Q: A leucine sits among glutamates on a helix of the target, a 4a-hydroxytetrahydrobiopterin dehydratase from an Actinomycetes bacterium. How does this nanobody meet it?

Target: MSSAAPLSHEVIDAALADSPWVRDGDVMTLTKTCGSFPESLGFVVAVGAIAESLDHHPDIAIAYTKVTLRVSTHDAGALTEKDLELAARVDKLA

Starting nanobody: DVQLQASGGGSVQAGGSLRLSCVASQNITRFYFMGWYRQVPGSQRERVALIYGDEKHYAGSVEGRFTISRDNAKNSIYLQMNNLKPEDSAVYYCRAFLKGFYWGQGTQVTVSS

Predicted complex (target, then binder):
Amino acid sequence: MSSAAPLSHEVIDAALADSPWVRDGDVMTLTKTCGSFPESLGFVVAVGAIAESLDHHPDIAIAYTKVTLRVSTHDAGALTEKDLELAARVDKLA
Amino acid sequence: DVQLQASGGGSVQAGGSLRLSCVASQNITRFYFMGWYRQVPGSQRERVALIYGDEKHYAGSVEGRFTISRDNAKNSIYLQMNNLKPEDSAVYYCRAFLKGFYWGQGTQVTVSS
């Protein structure tokens, strides 16, 4: 009973036109290289807070200063507004 | 900043029609897409219609009965709701995406059997 209906890839691609997130199939990915390990941990914590507030959580991988986020709406088997909302919020972390 | 104002709600008997309007505070051609969502108390908001360029998408529960449209000159989108059913009763919201989502104020639709 959620609003997790699929969005077309064309709609997703348009929404990401000014975003560093990349779509590959039904997954959106962001890779960020931070200036230090503490900065990468700080970024991960900030992303975690956003994810918790949205009740929508990306997969997070951290390798030293490189953070990779991957998100999809698993119960829809596709990308939805939930993925775009997370991406837009993360983009504003500057 | 983006403001959206939805209107046109009201009370109607089952089988009736209503037309909702959503006026944006800026040129709607700048939004990547817009849509209509509805919420019954105690539930999450659900998308009922979406417009992206000339593409229109509908929830299965409203397909064939609801029509989304856009008037760029009036900075507005509309939702024509025909053959209304009691289960369509909800607060209806418009929503737009431009580097993030914006919600409009809701307008109440009540369909009596």

A: The structures here, like every gain or loss in binding, are computed rather than measured. Numbering runs sequentially along each chain, not by an antibody scheme.

That leucine is the target's L84, and the binder's F33, F97 and F101 gather around it. The target's neighbouring E81 and E85 pair with the binder's R47 and R95. On another target helix, E10, V11, A14 and A15 lie under the binder's aromatic side chains, with D18 just beyond. Each variant is compared with the baseline, the best design so far.

Q: What does Y32L+F101Y do to the starting design?

A: It is predicted to bind far worse. Y32 in CDR1 rests on the target's A14 and A15 and hydrogen bonds to D18, while F101 in CDR3 lies across E81, L84 and E85. Leucine cannot make that hydrogen bond, and tyrosine adds a hydroxyl to a packed ring. The variant has no reliable placement, and either change could be responsible.

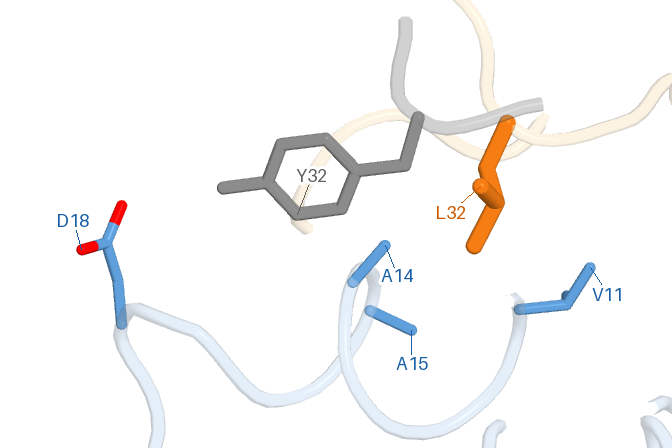
Y32L near the target's V11, A14, A15 and D18, with the old side chain gray, the new one orange and target residues blue. Each close-up shows one of several predicted models, with close polar atoms joined by dashes; the text goes by what most predictions agree on, which may be fewer bonds.

Q: And Y52R+F97L?

A: This pair ranks far lower. In the baseline, Y52 in CDR2 covers the target's E10, V11 and A14, and F97 in CDR3 touches A15 and L84. Arginine could in principle pair with E10, but both aromatic rings are gone and the model finds no convincing complex.

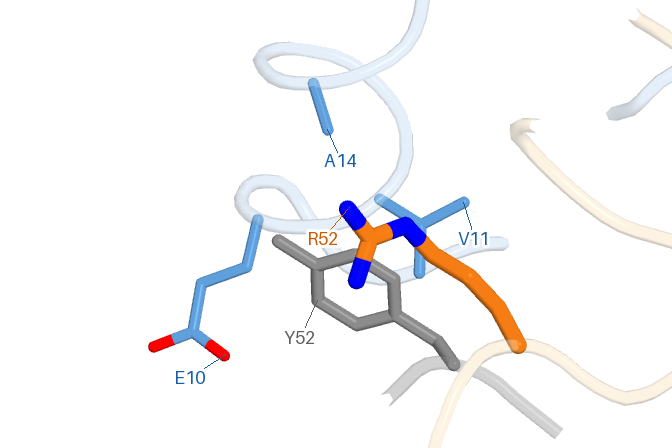
Y52R beside the target's E10, V11 and A14.

Q: What about F33L alone?

A: It is a poorer predicted binder. F33 in CDR1 links the two target helices by touching V11 and L84. Leucine is also hydrophobic, yet the binding position becomes uncertain, which suggests that the ring's size and shape matter.

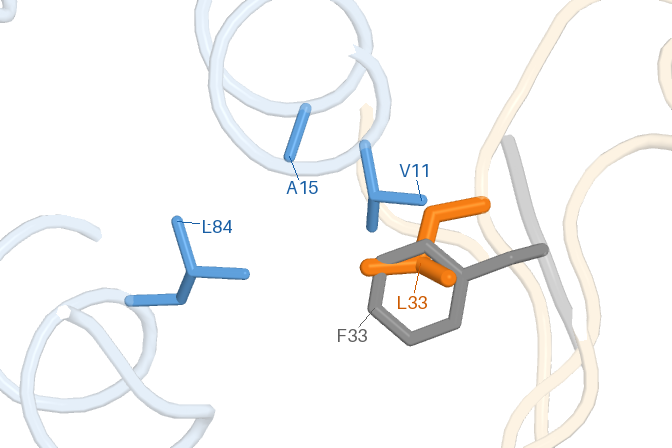
F33L with the target's V11, A15 and L84.

Q: How does E55R+F101S fare?

A: By the model, it is less likely to bind. E55 in CDR2 sits near the target's like-charged E10, but arginine there finds no lasting partner. S101 hydrogen bonds to E85 in place of the ring's broad packing. The binder shifts: Y32 trades the target's D18 for the backbone of A14, and F33 leaves V11 and L84 for L7 and E81. Removing a likely repulsion is not enough in this combination.

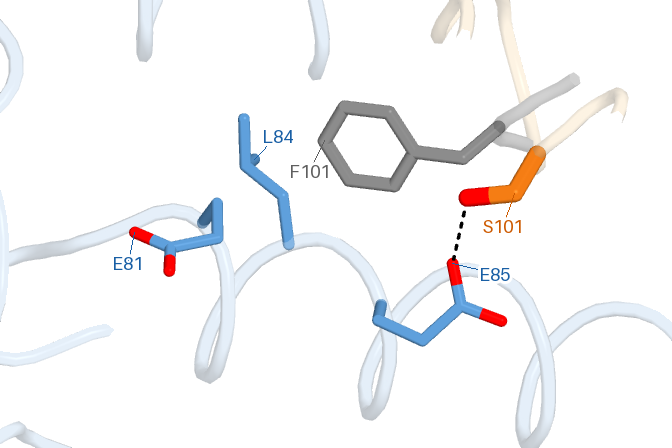
F101S against the target's E81, L84 and E85.

Q: What happens with F101Y by itself?

A: The variant ranks far lower. A single added hydroxyl, on the ring that lies against the target's E81, L84 and E85, leaves no dependable binding position. It may crowd the interface or be costly to bury. This change could account for the Y32L+F101Y result on its own.

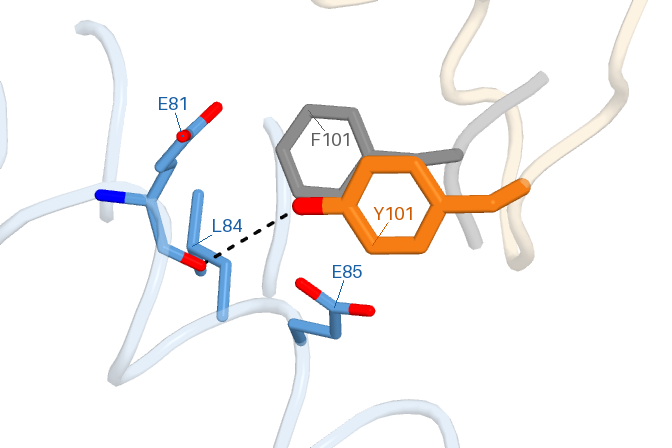
F101Y alongside the target's E81, L84 and E85.

Q: And Y32K?

A: It is predicted to bind far better, and becomes the baseline. Lysine keeps contact with the target's A14 and turns the hydrogen bond to D18 into a salt bridge, while the binder's K99 stops packing against D18. The likely advantage is that lysine's carbon chain can lie along the helix while its positive tip reaches the acid.

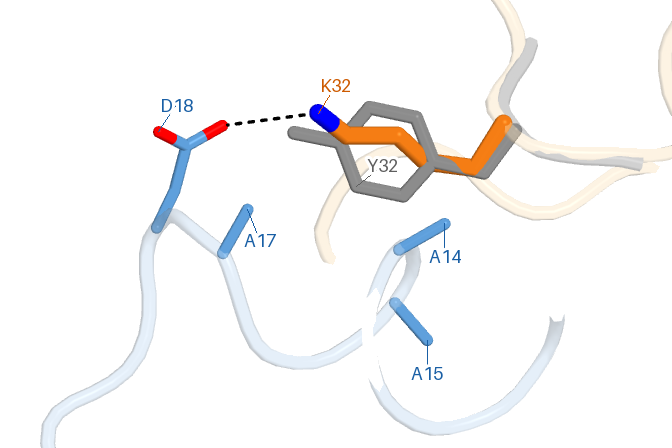
Y32K near the target's A14, A15, A17 and D18.

Q: With K32 in place, what does G100M do?

A: It ranks about the same, so glycine stays. G100 in CDR3 only grazes the target's A88, and methionine merely brushes A88 and K92. There seems to be room for a side chain here, but little for a hydrophobic one to grip.

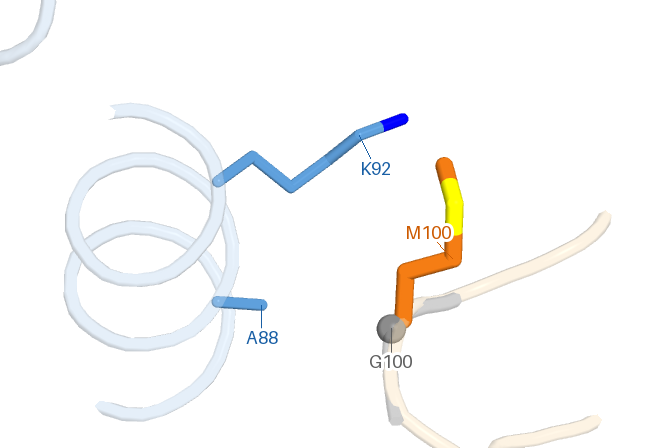
G100M next to the target's A88 and K92.

Q: How does F33L fare on this baseline?

A: It is a far poorer predicted binder. L33 contacts the target's L7 instead of V11 and L84, and the binder moves, bringing its R47 and H57 against the target's N-terminal segment. The binder's K32 loses its salt bridge to D18, and its framework Y37 loses hold of E81. F33 appears to keep these other residues in register.

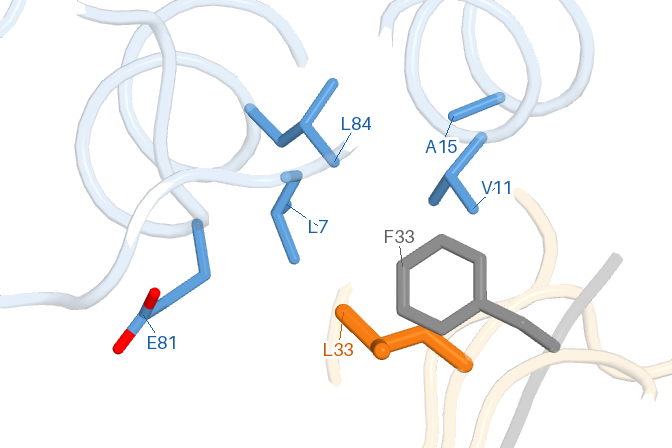
F33L among the target's L7, V11, A15, E81 and L84.

Q: What about F97R?

A: Predicted binding is far worse. In this baseline F97 rests on the target's A15, and with arginine no trustworthy complex forms in the model. Although the site has many acids, this spot is nonpolar and probably accommodates a charge poorly.

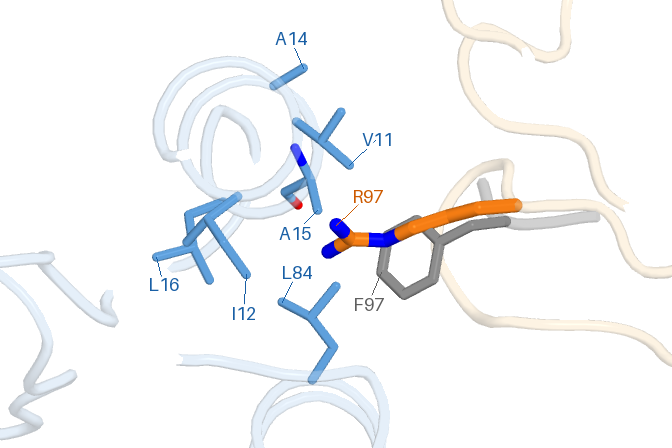
F97R, overlaid on the baseline's pose, with the target's V11, I12, A14, A15, L16 and L84.

Q: And K32N+F101P?

A: Together they rank far lower. Asparagine lacks the charge that K32 offers the target's D18. Proline removes the ring from E81, L84 and E85 and constrains the CDR3 backbone. The variant cannot be placed with confidence, and the two effects cannot be separated.

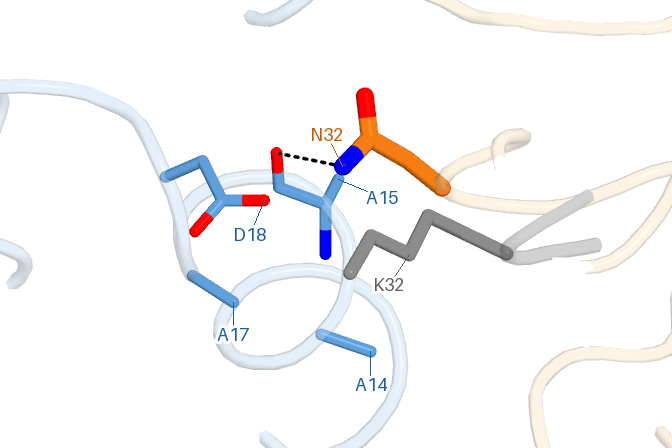
K32N beside the target's A14, A15, A17 and D18.

Q: What comes of Y52H+G100E?

A: This variant is a better predicted binder and is carried forward as the baseline. H52 keeps contact with the target's V11 but gives up E10 and A14. E100 forms a salt bridge with the target's K92, and the binder's K32 now also packs against A15. The new charge pair is a plausible source of the gain, especially as methionine made no difference there, but neither change is tested alone.

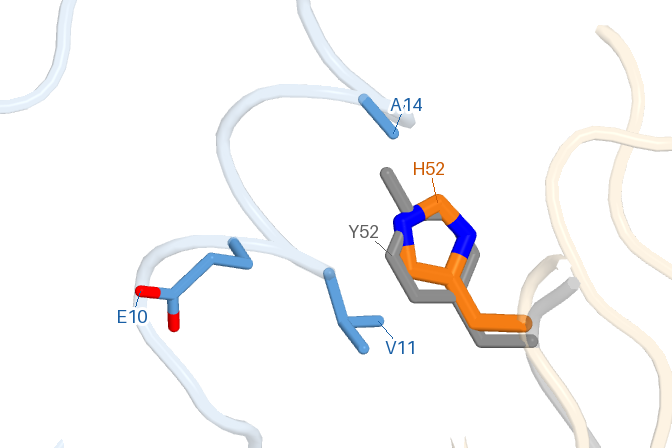
Y52H with the target's E10, V11 and A14.

Q: From there, what does F33G+F97L do?

A: It is far less likely to bind, by the model. Glycine removes the side chain that spans the target's V11 and L84, and leucine replaces the ring over A15. No settled arrangement emerges, plausibly because so much hydrophobic packing goes at once.

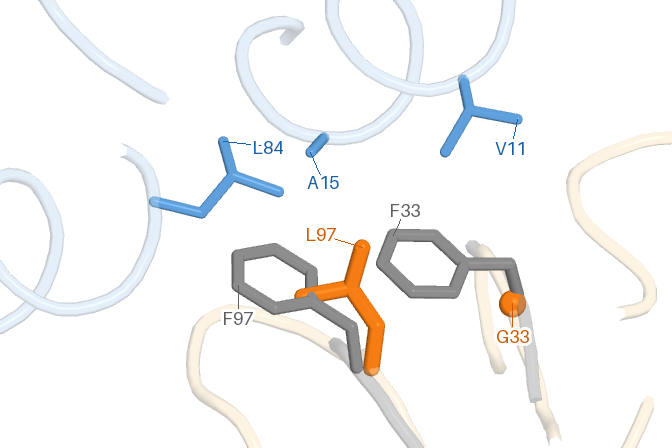
F33G+F97L, overlaid on the baseline's pose, near the target's V11, A15 and L84.

Q: How about K32H+F101W?

A: That pair is predicted to bind far worse. Histidine is shorter than lysine and mostly uncharged, so it is a doubtful partner for the target's D18. Tryptophan needs more room against E81, L84 and E85. The placement becomes unreliable, with no way to assign that to one change.

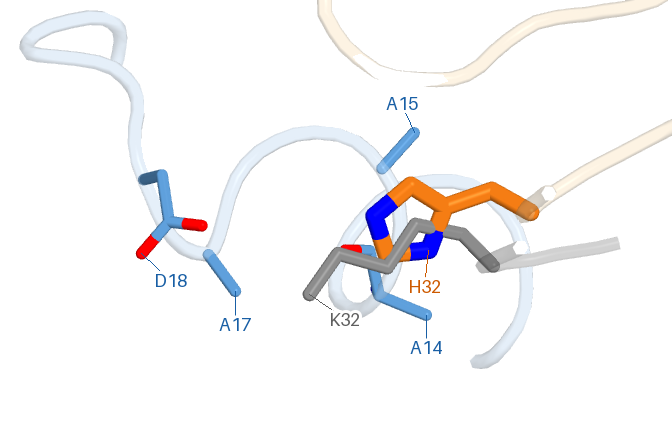
K32H near the target's A14, A15, A17 and D18.

Q: And F33D+F101P?

A: It ranks far below the baseline. Both original rings touch the target's L84, and their replacements put a negative charge by V11 and L84 and a rigid proline in CDR3. The model cannot settle on a complex, which fits the loss of cover over that leucine.

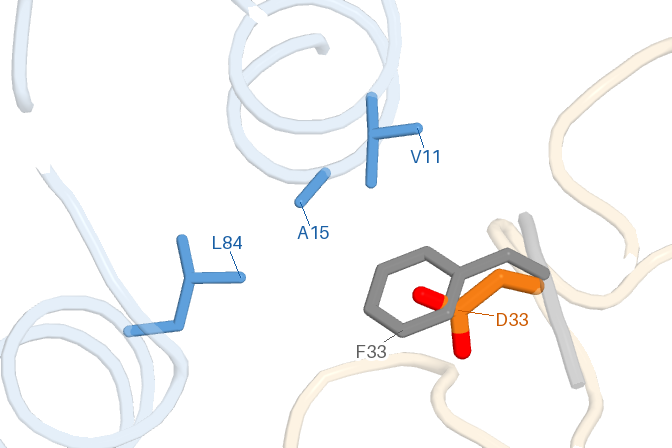
F33D, overlaid on the baseline's pose, with the target's V11, A15 and L84.

Q: What does R95P+F101M give?

A: A poorer predicted binder. R95 in CDR3 forms a salt bridge with the target's E85, whereas proline makes no consistent contact. M101 still packs against E81 but no longer against L84 or E85. The binder's F97 picks up L84 and its R47 hydrogen bonds to the backbone of A5, apparently too little to compensate.

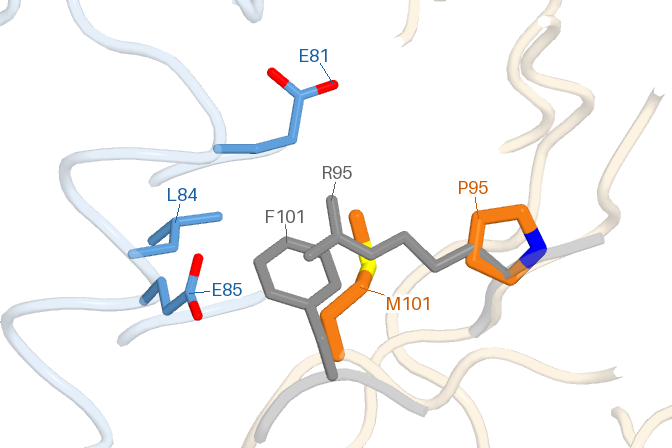
R95P+F101M beside the target's E81, L84 and E85.

Q: What about H52Y+F97D?

A: The variant ranks far lower. It restores tyrosine near the target's V11 and puts an acid where F97 covers A15, leaving no credible binding position. Earlier baselines accommodate Y52, so aspartate is the likelier cause, in keeping with the result for arginine at 97.

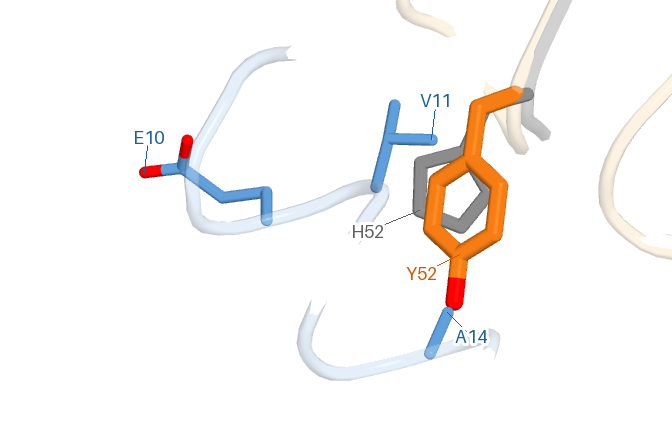
H52Y, overlaid on the baseline's pose, near the target's E10, V11 and A14.

Q: How does F33I+H57N do?

A: It is predicted to bind far worse. I33 keeps the target's V11 but loses L84. In CDR2, H57 hardly reaches the target's S8, while N57 packs against A5. The binder slides, with its R47 swapping the backbone of P6 for that of S3, and its K32 losing the salt bridge to D18. The resemblance to F33L suggests again that an aliphatic side chain cannot stand in for this ring.

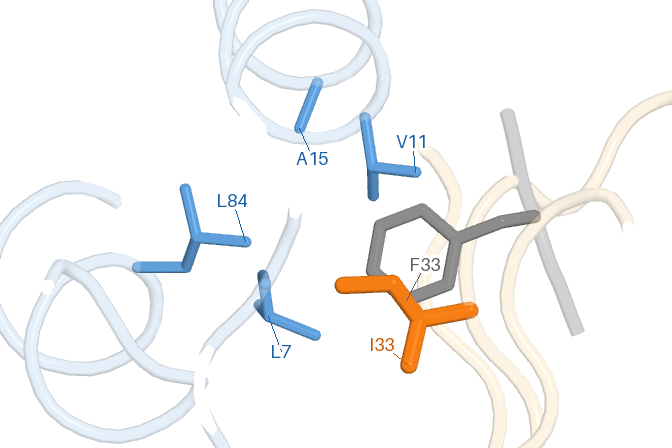
F33I among the target's L7, V11, A15 and L84.

Q: And K32L+H52Y?

A: By the model, it is far less likely to bind. Leucine might cover the target's A14 and A15 but cannot pair with D18, and tyrosine again replaces the histidine on V11. The complex is no longer placed reliably. Since K32 and Y52 coexist in an earlier baseline, losing the lysine is the more probable explanation.

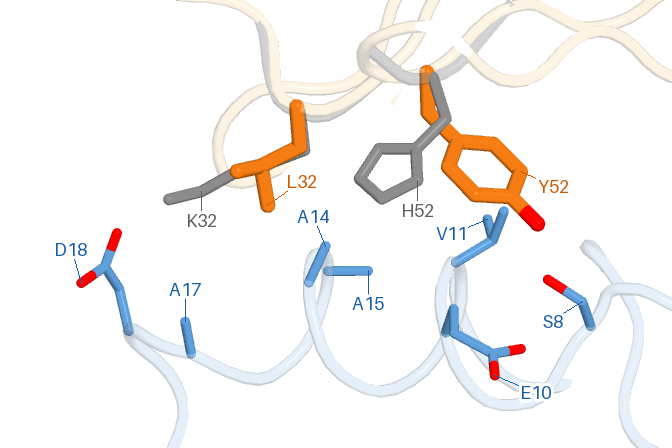
K32L+H52Y, overlaid on the baseline's pose, with the target's S8, E10, V11, A14, A15, A17 and D18.

Q: Which design is best overall?

A: The one carrying Y32K+Y52H+G100E. It is predicted to bind far better than the start, and its interface is modelled with confidence.

Final nanobody: DVQLQASGGGSVQAGGSLRLSCVASQNITRFKFMGWYRQVPGSQRERVALIHGDEKHYAGSVEGRFTISRDNAKNSIYLQMNNLKPEDSAVYYCRAFLKEFYWGQGTQVTVSS

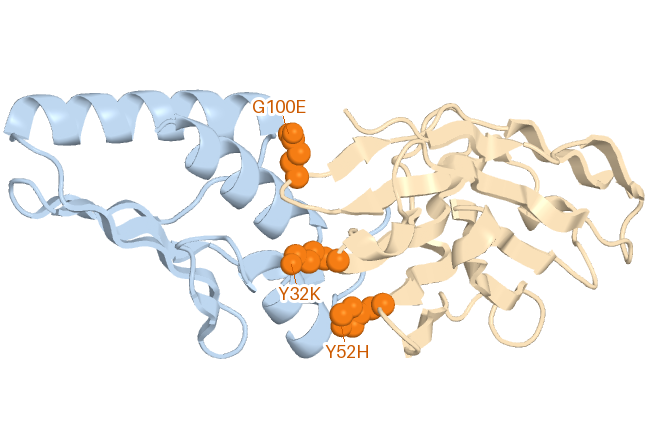
The whole final complex, with the target pale blue, the binder pale orange and the side chains that differ from the start as orange spheres.

Q: What does this target want from a binder?

A: The predictions favor a hydrophobic centre ringed by matched charges. The centre is three binder phenylalanines: F33 on the target's V11 and L84, F97 on A15, and F101 across E81, L84 and E85. Every variant that replaces one ranks lower, even with changes as mild as F33L or F101Y.

Around them, the clearest gain comes from lysine at binder position 32, paired with the target's D18. Glutamate at 100, facing the target's K92, and histidine at 52, on V11, are favored as a pair. The best design also keeps the binder's R95 on E85, and its framework Y37 and R47 on E81, though none of these is changed alone. The binder's E55 remains near the target's E10, so the value of relieving that like-charge contact is unresolved.

The predictions argue against shrinking or enlarging the central rings, putting charges on the nonpolar patch, or giving up the positive charge beside the target's D18.